Shaping a nanobody against a DHH family phosphoesterase

The target is a DHH family phosphoesterase from Gammaproteobacteria, and the sequence used here may be a single domain of it. The site spans part of a helix, a neighboring strand and several loops, including the N-terminus. The binder is a nanobody of 120 residues. All structures and binding changes described here are computational predictions, not observations.

Target sequence: MIYVFGHQNPDSDSICSALVTADWLNMLGKFATPFRLGEITPETAFILQQAGVEAPRLLSEDLSGTSVWLVDFTDAEQGPPSLALSNICL

Starting nanobody: QVQLVETGGGLVQAGGSLRLSCAASGNISSFYNVGWFRQAPGKQRELVAAINRDGNTEYADSVKGRFTISRDNTKGSVYLQMNSLKPEDTAVYYCAAWGSTYYYYLNPYWGRGTQVTVSS

Modelled complex:
């Protein structure tokens, strides 16, 4: 299972990228699930409402040994501490 | 909208077997992936088993060789055969459908869950 998510304090780019990237991976025959690392902004909530899409689930799981796909990241400090123990695919 | 309903949960002795069923209202064949997750008290929700449209499967290491997932696209049903059950398998089991060829199904759909309790 590949966990797909953007940075903590997510913006619209990180939320939408997680959703679309997970869908693309599933189309390729992988098992992928989108997540978020924090509360979404009112702007993001409005965009998702207009698209008829729910926000991805809040990730609270320990990432040790988990396959992850990072979207809209520039620094590992933007993620939870257990991210360093994960299998980062991108 | 897709709604998922789990059945087949219950109380069973260690070493016993259960078969979970998941019925979908709506077009479950629109999803690449269907599967089962579980959550025990005080633990994170975890993947138990998944099957995609091509019949490829993934299992949690803790259930390999004991659990079998199957999918009936004609009936829109997903099954989990659970053999050699252990007390550690005690959890609420959730049916899920995710991954879509159609953009309006970007997030997973979840069932309400069914309790499985394995007594020692």
């Amino acid at each position: 299972m590949i966990y797909v998510f953007g940075h903590q304090n997510p913006d619209s780019d990180s939320i939408c990228s997680a959703l679309v990237t997970a869908d693309w991976l599933n189309m390729l025959g992988k098992f992928a699930t989108p997540f978020r690392l924090g509360e979404i902004t009112p702007e993001t909530a409005f965009i998702l409402q207009q698209a008829g899409v729910e926000a991805p689930r809040l990730l609270s799981e320990d990432l040790s040994g988990t396959s992850v796909w990072l979207v809209d990241f520039t620094d590992a400090e933007q993620g939870p501490p257990s991210l360093a123990l994960s299998n980062i695919c991108l | 909208q897709v709604q998922l309903v789990e059945t087949g949960g219950g109380l069973v002795q260690a070493g016993g077997s259960l078969r979970l069923s998941c019925a979908a209202s709506g077009n479950i064949s629109s999803f690449y992936n269907v599967g089962w997750f579980r959550q025990a008290p005080g633990k994170q929700r975890e993947l138990v088993a998944a099957i995609n449209r091509d019949g490829n499967t993934e299992y949690a290491d803790s259930v390999k060789g004991r659990f079998t997932i199957s999918r009936d696209n004609t009936k829109g049903s997903v099954y989990l055969q659970m053999n050699s059950l252990k007390p550690e398998d005690t959890a609420v089991y959730y049916c899920a459908a995710w991954g879509s060829t159609y953009y309006y199904y970007l997030n997973p759909y979840w069932g309400r869950g069914t309790q499985v309790t394995v007594s020692s």

Residues are numbered sequentially along each chain, not by an antibody scheme. In the starting model, binder residues N33, A50, N52 and E58 gather around target F31, while binder L47 and W98 rest against target M1. CDR1 meets the target helix at N26 and M27, and CDR3 reaches from that helix to the target loop around E54. Each candidate is made from the running best and compared with it.

The first candidate, Y105N/L106G in CDR3, outperforms the starting design in silico and becomes the running best. Binder Y105 has no stable contact, and its replacement only grazes target E54. At position 106, leucine's packing against target L19, D23 and V53 gives way to a hydrogen bond from the glycine backbone to target T33. Binder N107 also shifts a hydrogen bond from the backbone of target E54 to that of R57, and the framework gains contacts with target M1 and D62. Glycine may let the loop settle differently, though this pair alone cannot assign the credit.

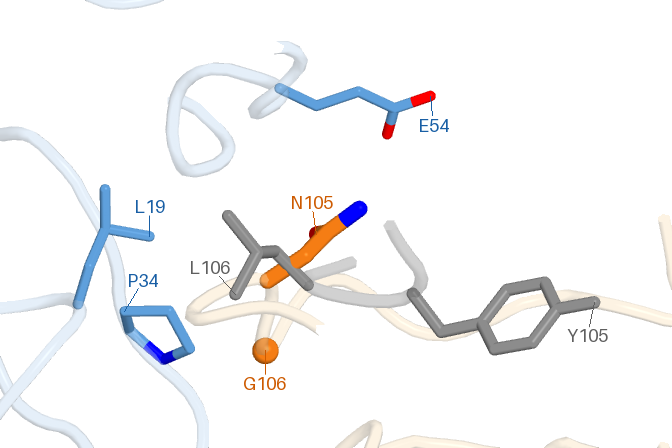
Y105N/L106G near target L19, P34 and E54, with the old binder laid onto the new pose and old side chains in gray, new ones in orange and target residues in blue. Only one of the repeated predictions is pictured each time, with dashes for its possible hydrogen bonds; the text goes by what most predictions agree on, which may be fewer bonds.

Restoring the leucine with G106L decreases predicted affinity, so glycine stays. The leucine lies against target L19, D23 and P34, but the hydrogen bond to target T33 is gone, as is binder Y32's contact with target M27. This isolates position 106 and suggests that backbone access matters more here than hydrophobic bulk.

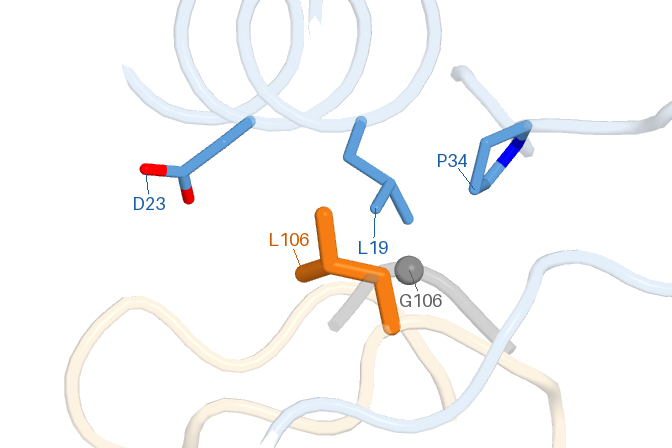
G106L beside target L19, D23 and P34.

One residue along, N107S underperforms the running best by a wide margin in silico. The asparagine hydrogen bonds to the backbone of target A55 and R57, whereas the serine variant cannot be placed reliably on the target. Serine is polar too, but its shorter side chain probably cannot bridge groups that an amide can.

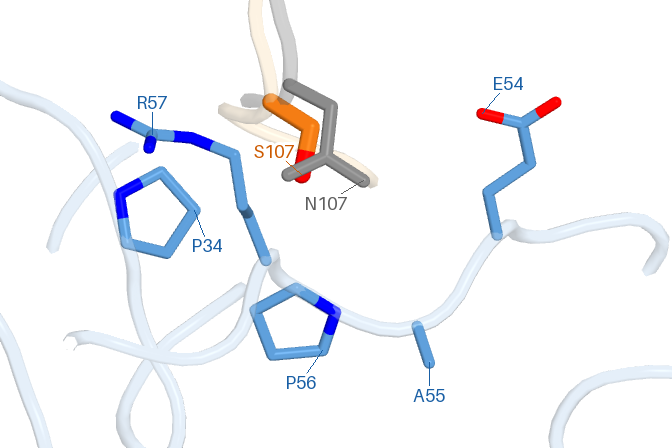
N107S with target P34 and the loop from E54 to R57.

With N33K/N105S, predicted affinity decreases sharply. In CDR1, N33 hydrogen bonds to target N26 and leans on target F31, while in CDR3, N105 brushes target E54. The variant has no dependable binding geometry. A long, charged lysine may fit poorly in the asparagine's place, but the serine could contribute too.

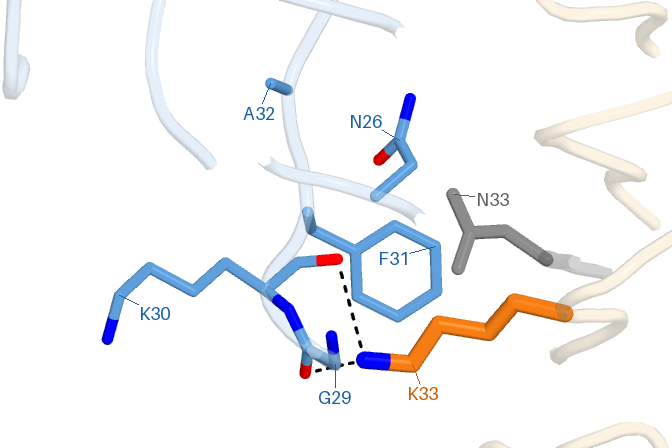
N33K among target N26, G29, K30, F31 and A32.

The candidate Y32S/N105Y underperforms in silico. Serine in CDR1 gives up the tyrosine's packing against target N26 and M27 and finds no lasting substitute. The restored tyrosine in CDR3 now lies against target L19, D23 and V53. One reading is that this new packing fails to repay the loss in CDR1, although the two effects are not separated.

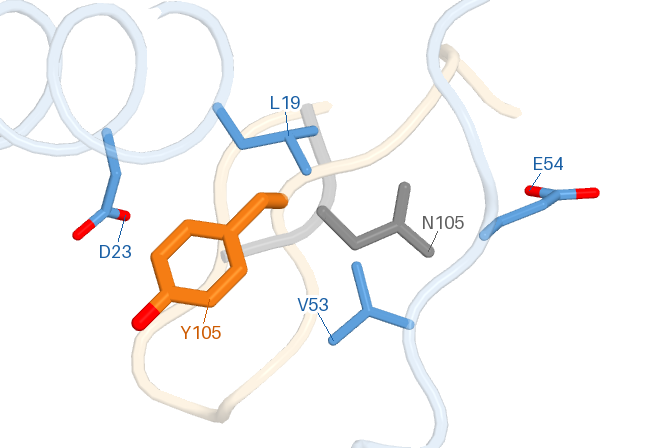
N105Y near target L19, D23, V53 and E54.

N107G brings a large decrease in predicted affinity. Glycine removes the side chain that can reach the backbone of target A55 and R57, and the model no longer settles on a convincing complex. Together with the serine result, this points to the amide as an anchor. The flexibility that seems useful at binder position 106 does not help next door.

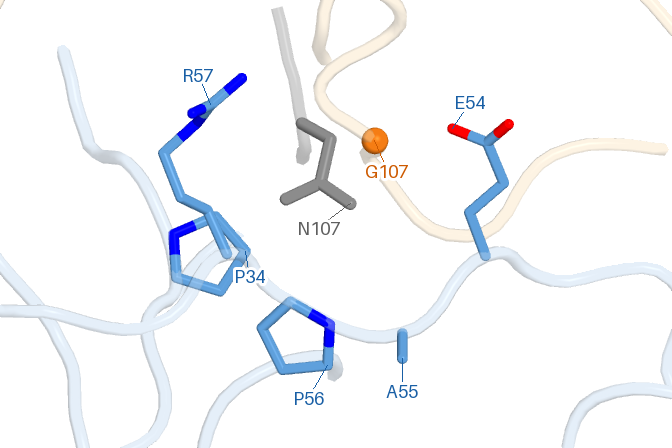
N107G facing target P34 and residues E54 to R57.

Combining E58D in CDR2 with N105Y in CDR3 decreases predicted affinity. Binder E58 hydrogen bonds to the backbone of target M1 and lies along target F31, while binder N105 has only a glancing contact with target E54. The new contacts are uncertain. Aspartate keeps the charge but is one carbon shorter, so reach may matter, though the tyrosine could also be responsible.

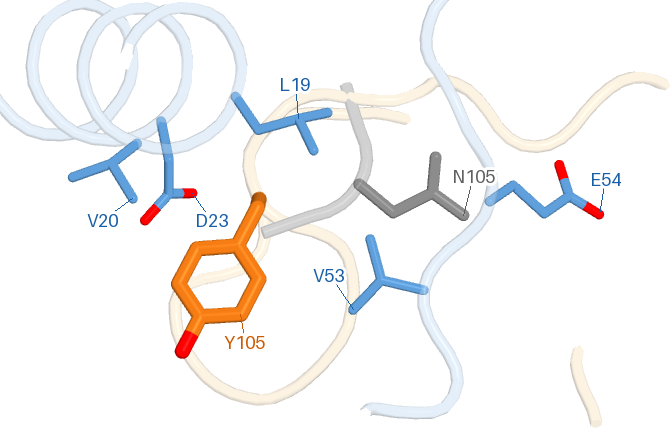
N105Y with target L19, V20, D23, V53 and E54.

G99Q, early in CDR3, strongly underperforms in silico. The glycine only skims target N26, yet with glutamine there is no trustworthy placement of the binder. A position with little contact can still be constrained: there may be no room for a side chain, or the loop may need backbone angles that glycine adopts most easily.

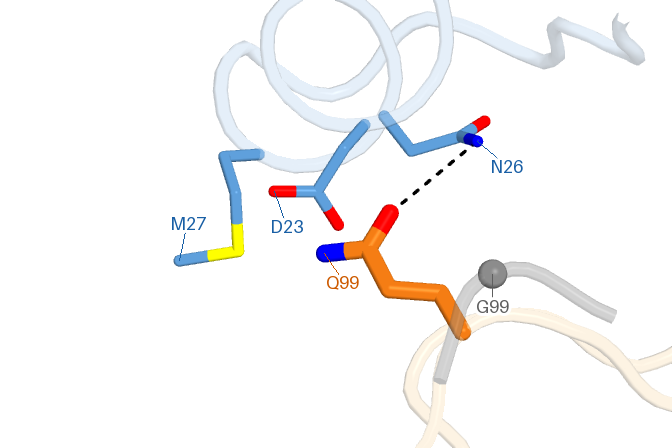
G99Q near target D23, N26 and M27.

Predicted affinity decreases steeply for N52L/P108K. In CDR2, N52 hydrogen bonds to the backbone of target G29 and touches target F31, and in CDR3, P108 rests on target R57. The model offers no clear arrangement for the variant. Leucine's side chain cannot make that hydrogen bond, while lysine removes proline's rigidity and brings positive charge near an arginine. Either could be costly.

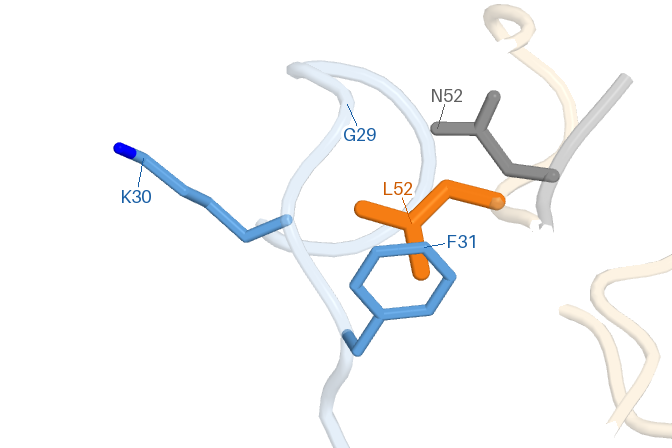
N52L near target G29, K30 and F31, with the variant laid onto the earlier design's pose.

The single mutation E58F underperforms heavily in silico. An aromatic ring might seem a natural partner for target F31, but glutamate already contacts that residue while also bonding to the backbone of target M1. Phenylalanine's side chain cannot do the second job, which may be why the complex is left poorly defined.

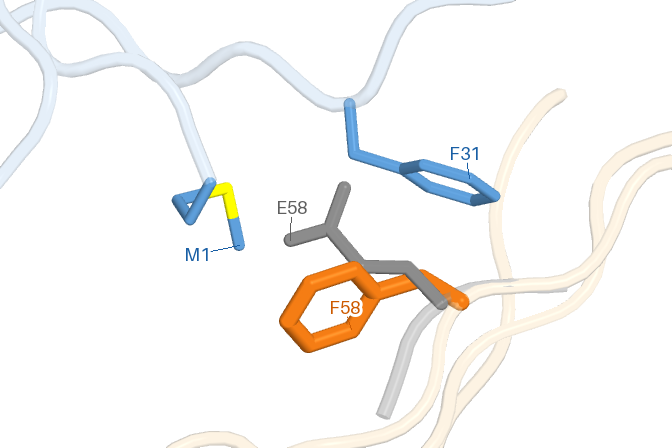
E58F beside target M1 and F31.

Y104D/P108E puts two acidic residues into CDR3, and predicted affinity decreases greatly. The tyrosine covers target V20 and D23 and the proline meets target R57, while their replacements have no reliable modelled position. Glutamate could in principle pair with the arginine, but lost packing, a looser loop or repulsion from target D23 may outweigh any such benefit.

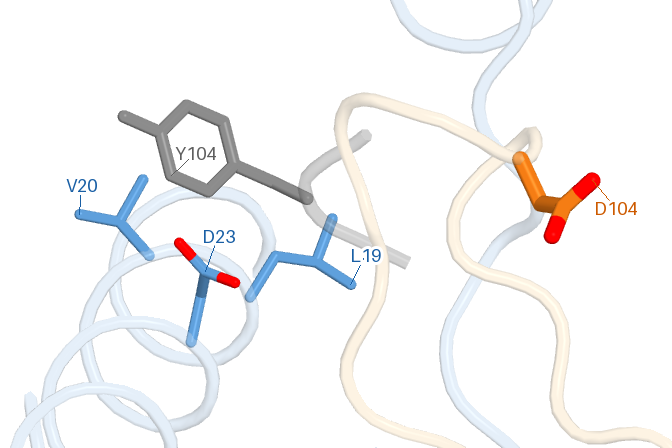
Y104D near target L19, V20 and D23, with the variant overlaid on the earlier design's pose.

The pair G106H/N107Y also underperforms by a large margin in silico. It replaces the residues that hydrogen bond to target T33 and to the backbone of target A55 and R57, and no credible binding mode emerges. Two rings may crowd this stretch of CDR3, although the earlier single mutations suggest that losing N107 could be enough.

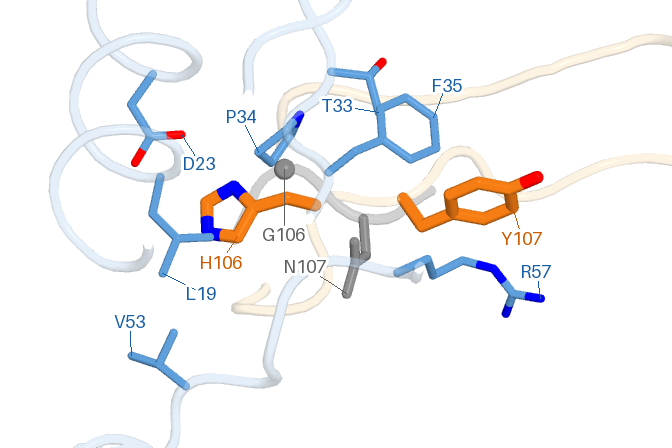
G106H/N107Y amid target L19, D23, T33, P34, F35, V53 and R57.

With I51W in CDR2, predicted affinity increases, and this candidate becomes the running best. Isoleucine and tryptophan both make only marginal contact with target F31, so local contacts do not explain the gain. Elsewhere, the backbones of binder S100 and G106 gain hydrogen bonds to target D23 and the backbone of target L19, respectively. Binder N107 trades the backbone of target A55 for that of E54, and binder Q44 lets go of target D62. The tryptophan may act indirectly, by adjusting how the nanobody sits.

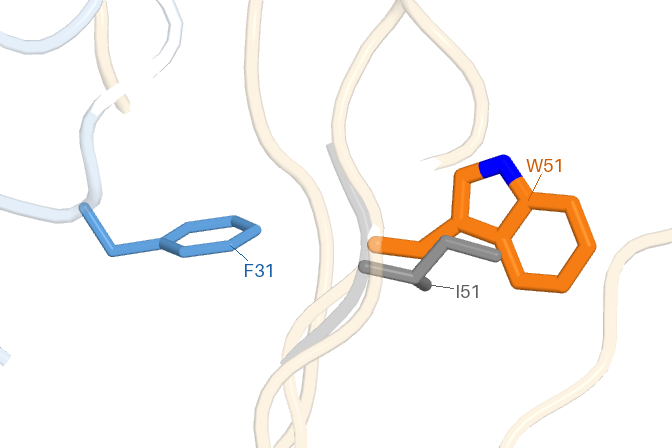
I51W next to target F31.

Built on that design, N52G/Y103D outperforms it in silico and is carried forward. Glycine in CDR2 gives up the hydrogen bond to the backbone of target G29 and most of the contact with target F31, but nearby binder N56 takes over both roles. In CDR3, Y103 has no persistent contact, and the aspartate only just reaches target D23. The three hydrogen bonds gained with I51W disappear, while binder Q44 again bonds to the backbone of target D62. Glycine may make room for N56, but neither mutation is tested alone.

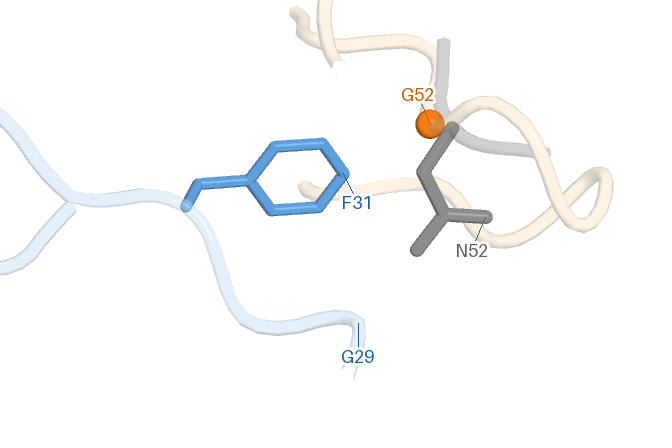
N52G beside target G29 and F31.

P108W decreases predicted affinity dramatically against the new running best. Proline sits against target R57, and although tryptophan can stack on arginine, the model finds no secure fit for this variant. All three candidates that replace this proline so far fare very poorly, suggesting that its compact ring helps shape CDR3.

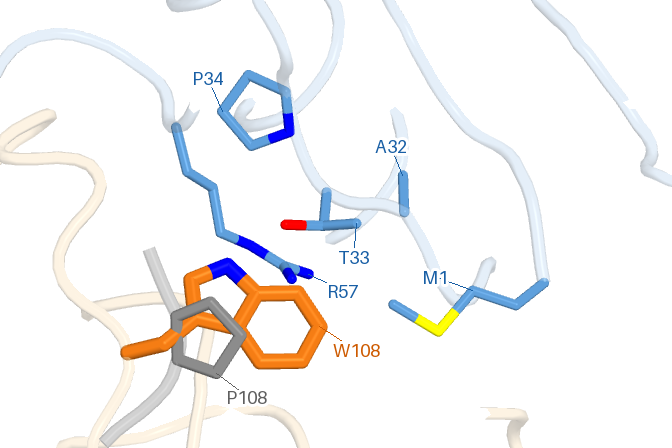
P108W near target M1, A32, T33, P34 and R57, with the variant superposed on the earlier design's pose.

The candidate Y32W/N56Y underperforms in silico. Tryptophan in CDR1 keeps the contact with target M27 but loses target N26. Tyrosine in CDR2 keeps target F31 but loses the hydrogen bond to the backbone of target G29. Binder Y104 also pulls away from target D23 and V53, and binder Q44 loses its bond to target D62. New hydrogen bonds from binder R53, S100 and G106 to the target helix apparently do not make up the difference.

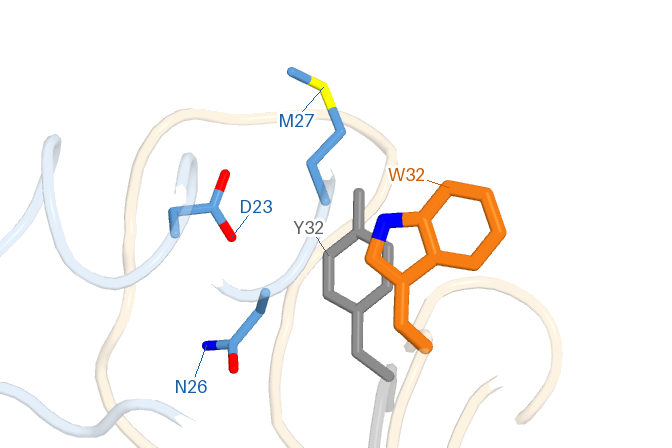
Y32W with target D23, N26 and M27.

For A50W/W98L, the decrease in predicted affinity is large. In CDR2, the small A50 fits against target F31. In CDR3, W98 spans target M1 and F31 and hydrogen bonds to the backbone of target A32. The variant's placement is too uncertain to read, but the new tryptophan may crowd target F31, while leucine offers less surface than the old one and no side-chain hydrogen bond donor.

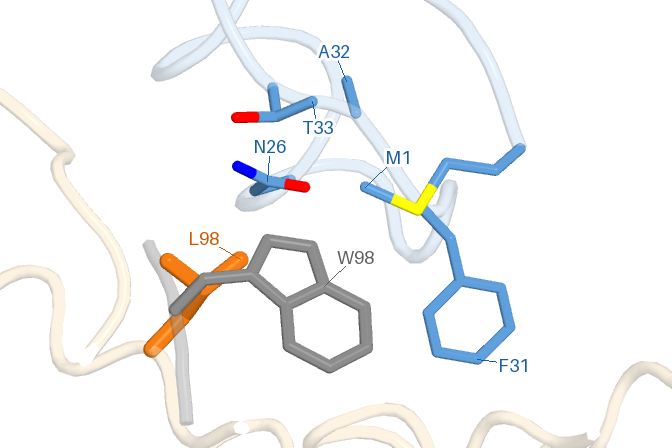
W98L near target M1, N26, F31, A32 and T33, with the variant laid onto the earlier design's pose.

On its own, G106H substantially underperforms the running best in silico. Histidine contacts target L19 and hydrogen bonds to target D23, but glycine's bond to target T33 is lost. Binder Y104 also loses its packing against target V20 and D23, and binder N105 loses its bond to the backbone of target G52 while gaining contact with target E54. As with leucine, a side chain here seems to make its own contacts at the expense of more useful ones.

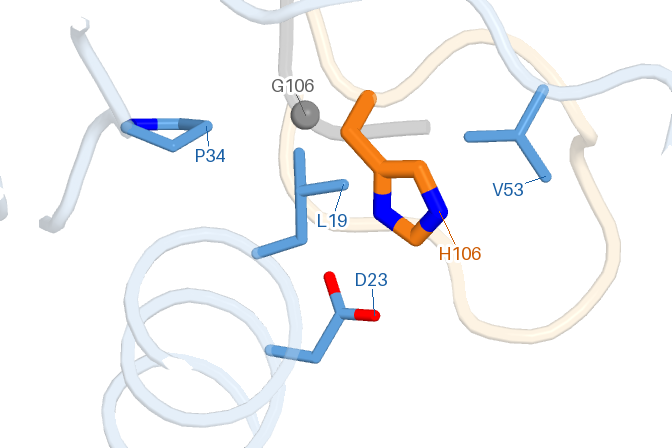
G106H among target L19, D23, P34 and V53.

The best design overall is therefore I51W/N52G/Y103D/Y105N/L106G. It far outperforms the starting nanobody in silico, and its interface is modelled with confidence.

Final sequence: QVQLVETGGGLVQAGGSLRLSCAASGNISSFYNVGWFRQAPGKQRELVAAWGRDGNTEYADSVKGRFTISRDNTKGSVYLQMNSLKPEDTAVYYCAAWGSTYDYNGNPYWGRGTQVTVSS

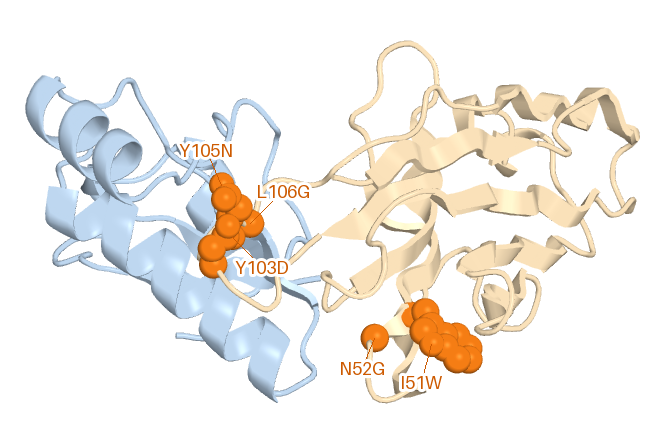
The whole final complex, with the target in pale blue, the binder in pale orange and side chains that differ from the start as orange spheres.

The predictions favor a binder that surrounds target M1 and F31 and hydrogen bonds to the exposed backbone nearby. On the binder, that means a large aromatic donor at W98, a small residue at A50, and polar side chains that both pack and bond at N33, N56 and E58, with framework F37 and L47 against target M1. Binder Y32 and Y104 cover the target helix with their rings. Most of these preferences rest on modelled contacts or paired mutations, so they are tentative. Tryptophan at binder position 51 is favored in its own right, apparently indirectly, while G52 and D103 are supported only together.

The clearest preferences lie in CDR3: glycine at 99 and 106, asparagine at 107 to engage the target loop's backbone, and proline at 108 against target R57. The predictions argue against adding bulk at those glycines, shortening N107, replacing P108 or exchanging E58 for a nonpolar ring. On this surface, they tend to favor keeping hydrogen bonds that involve the backbone over adding side-chain contact at their expense.